# Side-chain swaps in a nanobody against a DUF7660 protein

The target was a DUF7660 domain-containing protein from Burkholderiaceae. Its site consisted mainly of helices, with adjoining loops and both ends of the chain shown.

Target sequence: MTIDRKRVAEIKTREDFVDFMADFVKSIRNGGAIENNTVDSYLEAMASWVEDMDGYYKNMGIANEVKLDTMNWRVLADIVVAATMYE

Starting nanobody (VHH) sequence: QLQLQESGPGLVKPSETLSLTCTVSGGSILMIFFLWSWIRQPPGKGLEWIGHINVYEKTKYNPSLENRVTISVDTSKNQFSLKLSSVTAADTAVYYCARVKYGSGGRFTFDYRGQGTLVTVSS

Predicted starting complex, target first:
Amino acid sequence: MTIDRKRVAEIKTREDFVDFMADFVKSIRNGGAIENNTVDSYLEAMASWVEDMDGYYKNMGIANEVKLDTMNWRVLADIVVAATMYE
Amino acid sequence: QLQLQESGPGLVKPSETLSLTCTVSGGSILMIFFLWSWIRQPPGKGLEWIGHINVYEKTKYNPSLENRVTISVDTSKNQFSLKLSSVTAADTAVYYCARVKYGSGGRFTFDYRGQGTLVTVSS
């Protein structure tokens, strides 16, 4: 199972996020690609992503669809996924 | 290992539409951070960027081509496609599909490219 943009786009509620995390864990356990595979490298990538993510949403043409001024479950899911591979 | 492979007709008549498909294997076309691009190289010339599509299906095209180009994605087949309309002999080139990675500092880096396919525009 690959966690992709369609799966993340379904996340609206706290319960959606919990279900997403269960799916993501299954994906990792089934051999999903993880470049940042130590806790410290994952956390470093997470911080870098959060710093850069406004630029990402702008460059991808969806800045008007993503609210960064308040926490929401979709943005948190994006952070969790991005931290596995962002560098 | 991610692989990209171009497919489509190698010969297209003038004024018709050039249509190519890139099949992606070893990775999902829907992963964030990546954009999917078409590039071409006319005989004896340098590489020319045609355009790209991102995971949110937003496109950007080379301004010199934008009125003739459509890039689309078929997520069920893990493919993305190029349509270039109203072709002339100037559109004869080797066409490549490629993956572009978005990275820190807002850099775009081509990290995988297909083998290329020659498309000749001829009567």

Residues were numbered sequentially along each chain, not by an antibody scheme. The target's site combined aromatic and nonpolar residues (W49, Y56, M60, A82, M85, Y86) with charged ones (D4, R5, E35, D52, E65, E87). Both chains had a tyrosine at position 56. All structures and outcomes came from computation, and none was measured experimentally. Each design was made from the best so far, the incumbent, and compared with it.

## 1. Y56F

The CDR2 swap Y56F ranked lower than the starting design. Binder Y56 had rested against target R5, Y56, M60 and I62 and hydrogen-bonded to target Y56. Phenylalanine keeps the ring without the hydroxyl, suggesting that the bond mattered, but the new complex could not be modelled reliably.

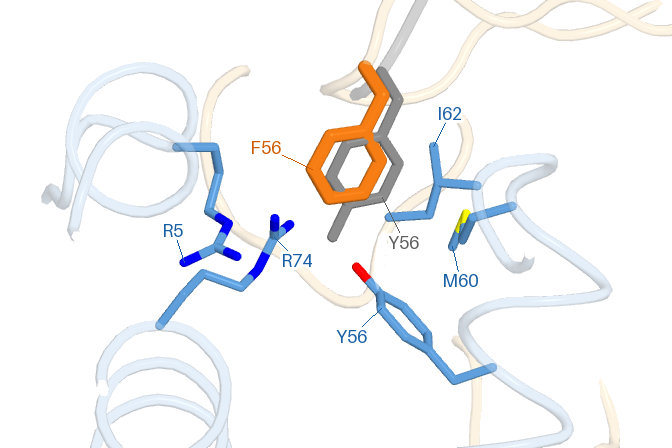
Y56F with target R5, Y56, M60 and I62, showing the old side chain in gray, the new one in orange and target residues in blue. Each close-up shows one of several predicted models, with close polar atoms joined by dashes; the text counts only contacts that most of the models share.

## 2. F108M

F108M, in CDR3, left the ranking essentially unchanged and was not kept. The phenylalanine had lain against target M60, which methionine only grazed, so this contact probably contributed little.

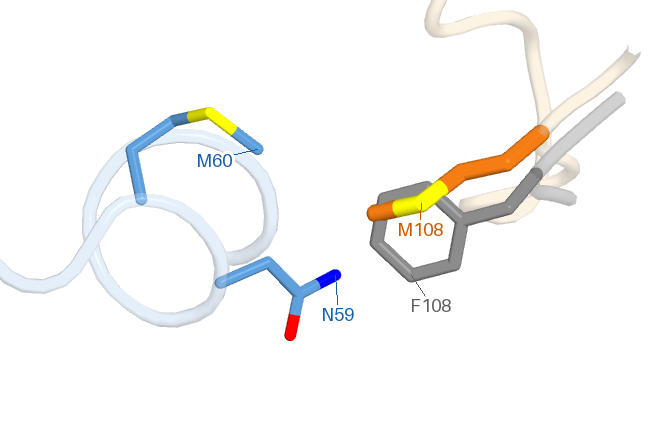
F108M beside target N59 and M60.

## 3. I32L

Predicted affinity rose with I32L, and this CDR1 variant became the incumbent. Isoleucine had contacted target A82, whereas leucine met D4, R5 and V8. Binder K101 also gained contact with target M85, and binder Y102 with target W49. Since the swap preserves size and hydrophobicity, the benefit probably came from the different branching.

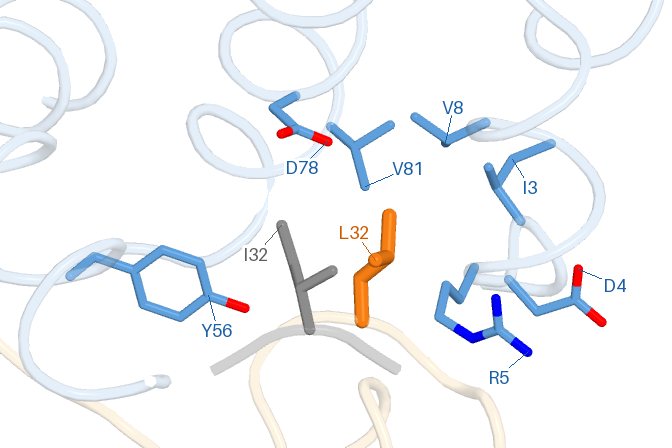
I32L among target D4, R5, V8 and V81.

## 4. F33D

F33D ranked worse than the incumbent. The CDR1 ring had nestled among target W49, Y56, D78, V81, A82 and M85, while aspartate made only glancing contacts. Binder L30 lost its backbone hydrogen bond to target R5, although CDR1 picked up contacts with target T2 and M85. A carboxylate was probably costly in this largely nonpolar patch.

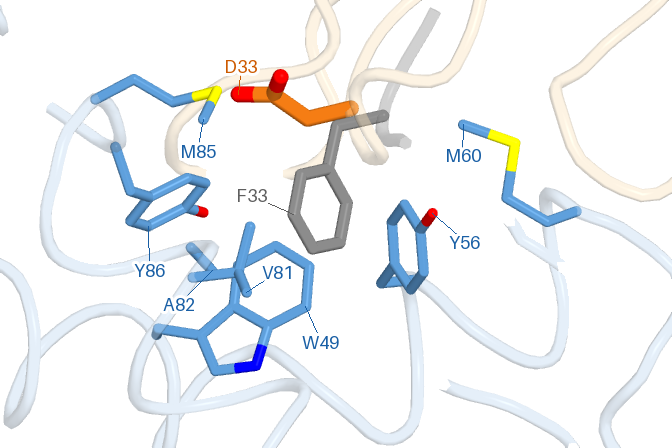
F33D with target W49, Y56, A82 and M85.

## 5. Y56L/F108I

The double swap Y56L/F108I ranked far lower. It removed the binder tyrosine's ring and hydroxyl, along with the phenylalanine ring beside target M60. No dependable structure emerged to show the new contacts, and the effects of the two swaps could not be separated.

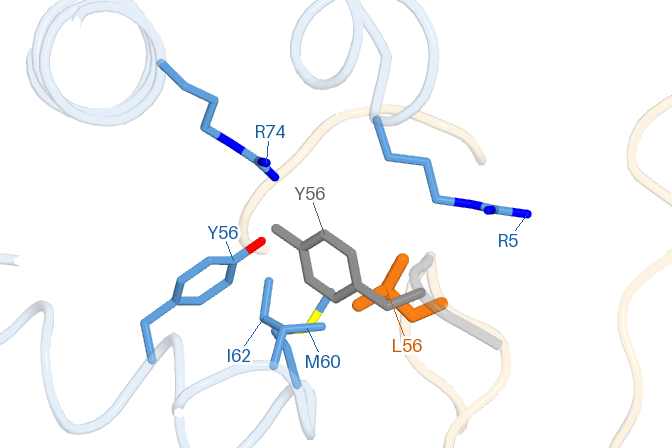
Y56L with target R5, Y56, M60 and I62.

## 6. Y56M

With Y56M, predicted affinity fell sharply. The binder's placement was too uncertain for contacts to be read. Flexible methionine presumably replaced neither the flat ring against target R5, M60 and I62 nor the hydrogen bond to target Y56.

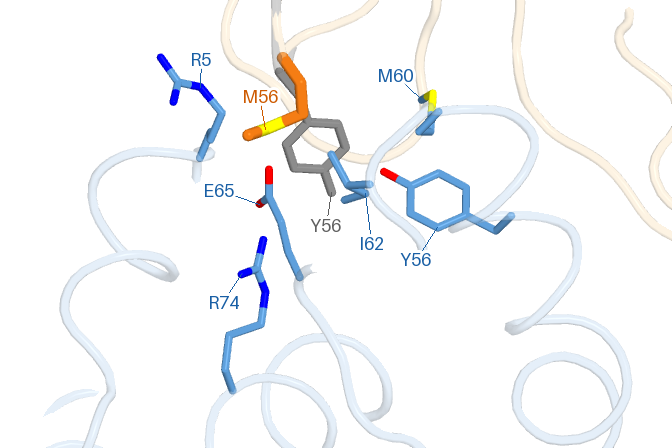
Y56M near target R5, Y56, M60 and I62.

## 7. L30F/G103K

L30F/G103K outperformed the incumbent in silico, and both swaps were carried forward with I32L. In CDR1, F30 kept leucine's contact with target D4 and its backbone hydrogen bond to R5, but no longer reached K6. In CDR3, glycine had only brushed target Y86, whereas K103 lay against target E87 and formed a salt bridge with it. Binder L32 lost contact with target D4, and binder Y102 with target W49. The new charge pair was a plausible source of the gain, but neither swap was tested alone.

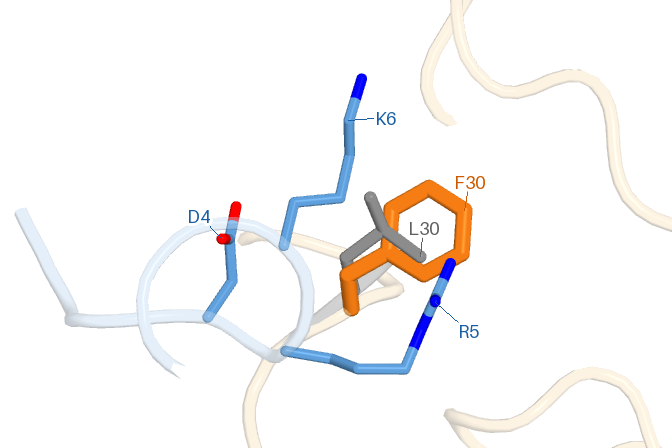
L30F beside target D4, R5 and K6.

## 8. Y102N

Y102N ranked far worse. This CDR3 tyrosine had spanned target Y56, N59, M60 and Y86 and hydrogen-bonded to N59, while the shorter asparagine scarcely reached the surface. The hydrogen bond between the two Y56 residues also disappeared, as did binder F108's contact with target M60, suggesting that the ring helped organize its neighbors.

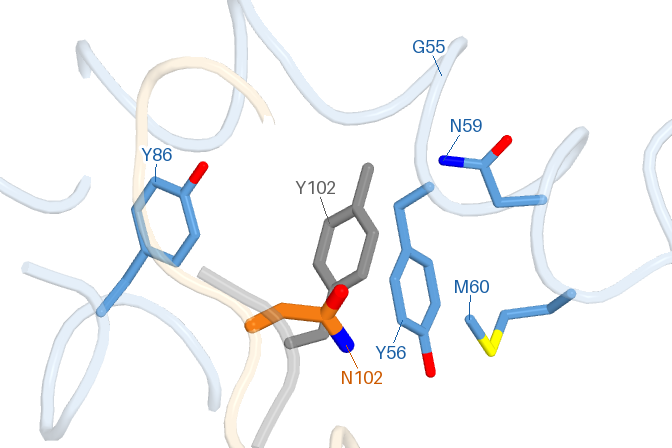
Y102N with target Y56, N59, M60 and Y86.

## 9. V55T/Y56R

Predicted affinity fell steeply for V55T/Y56R. Both original CDR2 residues had touched target R5, and their replacements could not be placed with confidence. Arginine may have been repelled by R5, although losing the tyrosine could have sufficed, and threonine's share was unknown.

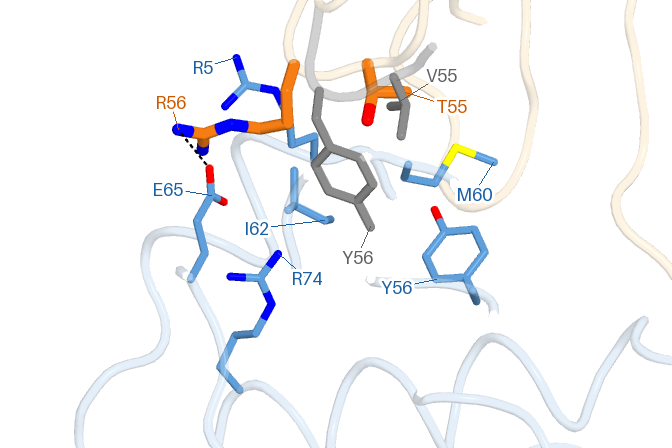
V55T/Y56R near target R5, Y56, M60 and I62.

## 10. S28Q/V55D

S28Q/V55D underperformed in silico. In CDR1, glutamine settled against target T2, which serine had only skimmed. Binder D55 kept valine's contact with target R5, adding a salt bridge to it and a hydrogen bond to target Y56. However, binder Y56 switched its hydrogen bond from target Y56 to R5, and binder Y102 lost contact with target M60. The new interactions may have displaced better ones, though neither swap was isolated.

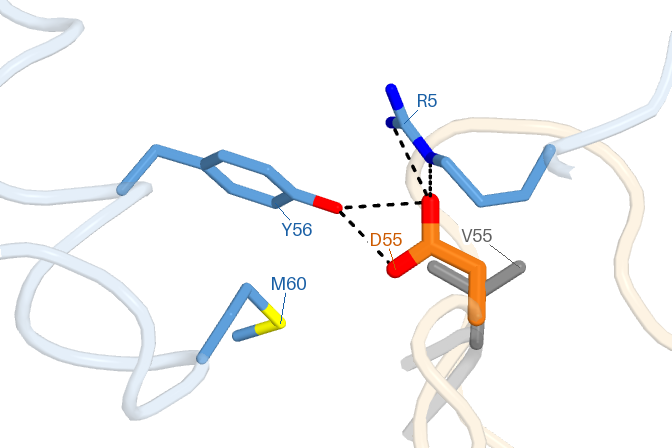
V55D with target R5, Y56 and M60.

## 11. F30D/G106H

The F30D/G106H design ranked lower. Binder D30 retained the backbone hydrogen bond to target R5 and added a salt bridge, but it also brought negative charge close to target D4. In CDR3, H106 reached target D52 and G55, where glycine had only grazed N59. Binder Y102 gained target W49 but lost its contact and hydrogen bond with N59, and binder K101 lost a hydrogen bond to the target M85 backbone. Charge repulsion, a disturbed CDR3 or both could have been responsible.

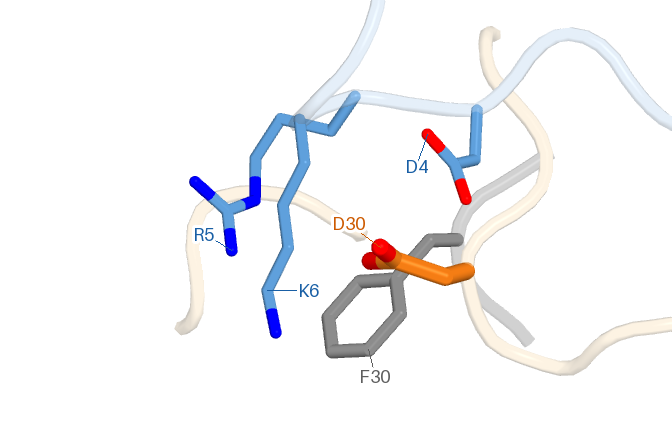
F30D beside target D4, R5 and K6.

## 12. S104D

S104D lowered predicted affinity. The CDR3 serine had contacted target Y86 and hydrogen-bonded to the backbone of E87. Aspartate stayed against Y86 and bonded to it through its own backbone, but lost the E87 bonds and approached target D52. This acidic neighborhood probably disfavored another negative charge.

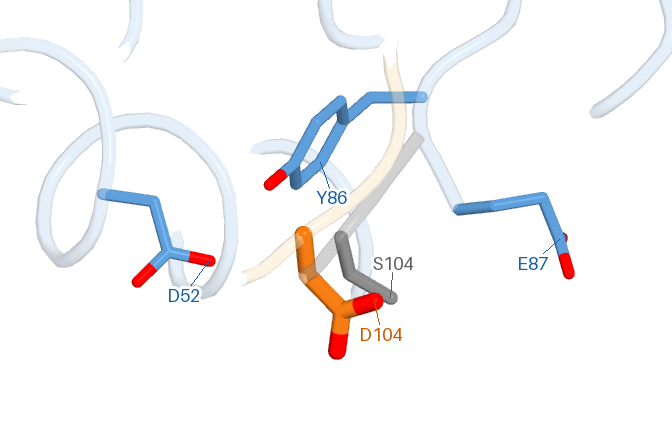
S104D among target D52, Y86 and E87.

## 13. Y102V

Y102V ranked worse than the incumbent. Valine kept only the contact with target Y56, giving up N59, M60 and Y86. The bond between the two Y56 residues and binder F108's contact with target M60 were lost again. A small nonpolar side chain apparently could not cover the ring's footprint.

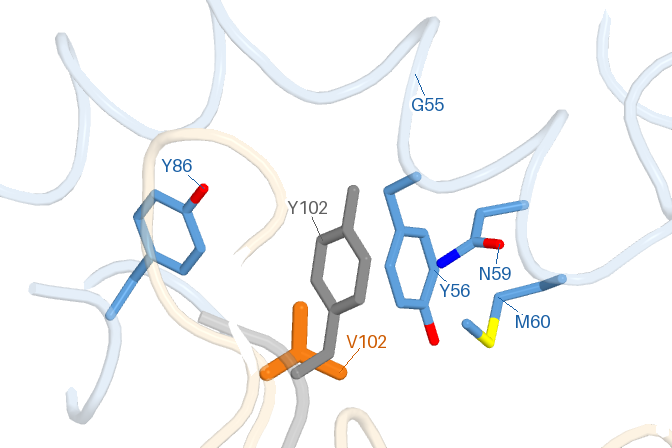
Y102V with target Y56, N59, M60 and Y86.

## 14. Y102M

Y102M underperformed in silico. Methionine reached target Y56 and Y86 but not N59 or M60, and binder F108 also parted from target M60. Together, the swaps at this position suggested a need for tyrosine's combination of breadth and hydrogen bonding.

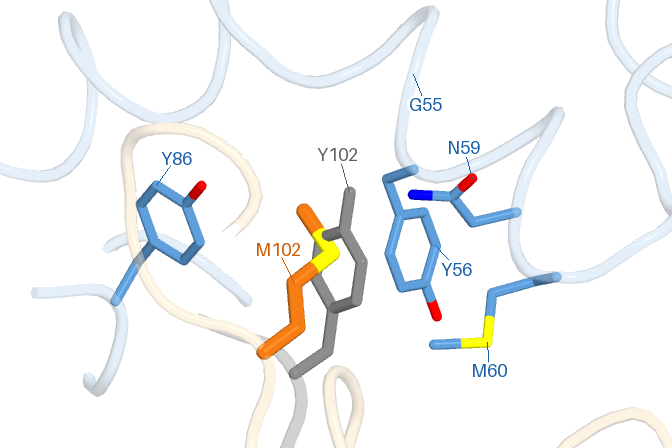
Y102M near target Y56, N59, M60 and Y86.

## 15. K58I

Predicted affinity fell with the CDR2 swap K58I. A salt bridge to target E65 gave way to a contact with target G61. Binder L32 also lost contact with target R5, and binder F33 with target V81. The added nonpolar contact apparently did not repay these losses.

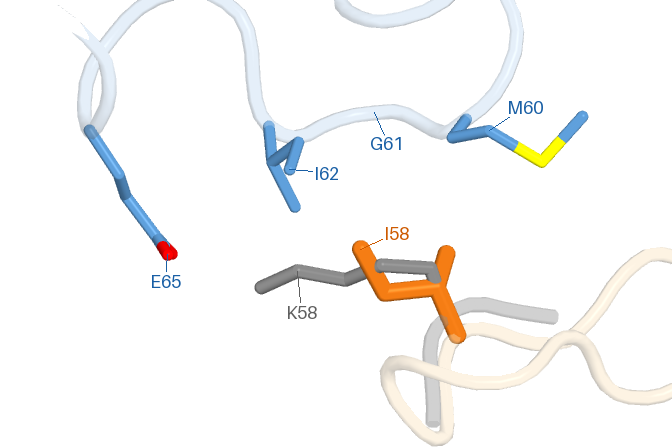
K58I beside target G61, I62 and E65.

## 16. F33V

F33V ranked higher and became the incumbent. Valine retained contact with target W49 and A82 while giving up Y56, V81 and M85. Its CDR1 neighbors filled in, with M31 reaching target V81 and M85 and L32 reaching target W49. Target R5 lost its backbone hydrogen bond to binder F30 and its contact with binder L32. The smaller side chain may have let the loop fit better while, unlike aspartate, keeping the patch nonpolar.

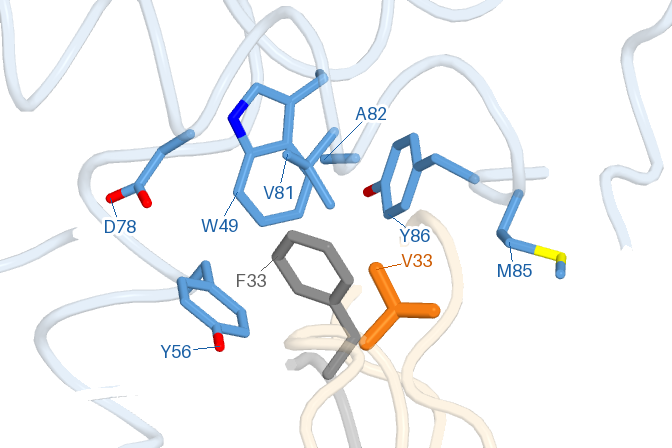
F33V among target W49, V81, A82 and M85.

## 17. Y56E

Y56E ranked far below the incumbent. Glutamate formed salt bridges with target R5 and R74 and still touched I62, but lost the contact with M60 and the packing and hydrogen bond with target Y56. Binder V55 and E57 lost their hydrogen bond and salt bridge, respectively, to target R5, while binder K58 regained its bridge to target E65. Charge pairing seemed a poor substitute for the tyrosine's fit.

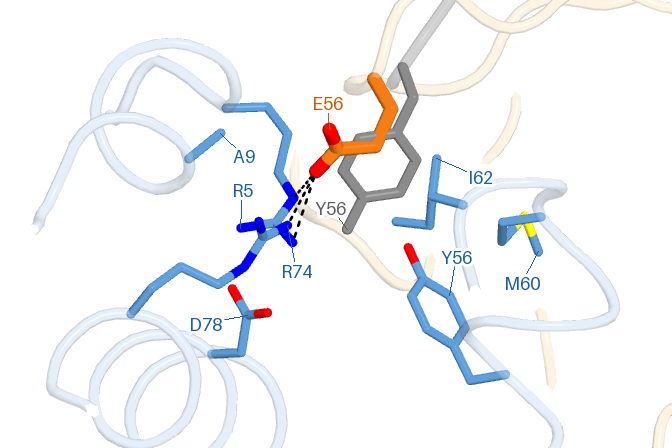
Y56E with target R5, Y56, I62 and R74.

## The final design and the target's preferences

The best design, from design 16, carried L30F/I32L/F33V/G103K. It ranked far higher than the start, and its interface was predicted with confidence.

Final sequence: QLQLQESGPGLVKPSETLSLTCTVSGGSIFMLVFLWSWIRQPPGKGLEWIGHINVYEKTKYNPSLENRVTISVDTSKNQFSLKLSSVTAADTAVYYCARVKYKSGGRFTFDYRGQGTLVTVSS

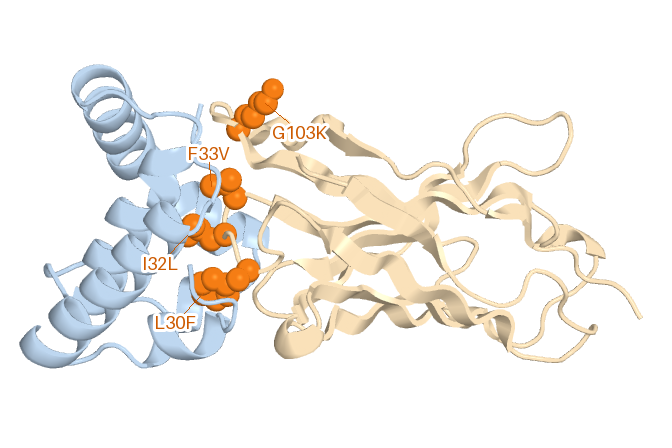
The final complex, with the target in pale blue, the binder in pale orange and side chains that differ from the start as orange spheres.

The predictions favored tyrosines at binder positions 56 and 102. Both lay against target Y56 and M60, hydrogen-bonding to target Y56 and N59, respectively, and every design that replaced either ranked lower.

In CDR1, they favored nonpolar side chains that fitted together. The final L32 lay against target W49, Y56, D78, V81 and A82, flanked by binder M31 and a compact V33, while binder F30 covered target I3, D4 and R5.

Around this core, the preferred design paired binder K101 with target E35 and E87, binder K103 with target E87, and binder E57 with target R5. Serine at binder position 104 bonded to the target's terminal backbone. Lysine was preferred to isoleucine at binder position 58, although in the final model it touched target I62 without bridging to E65. Binder position 108 tolerated methionine.

The predictions argued against acidic residues at binder position 33, facing the nonpolar patch, and at 104, near target D52. The same may have held at 30 and 55, where aspartate was tested only alongside other swaps. Added salt bridges were not expected to help when they came at the expense of the two tyrosines' contacts.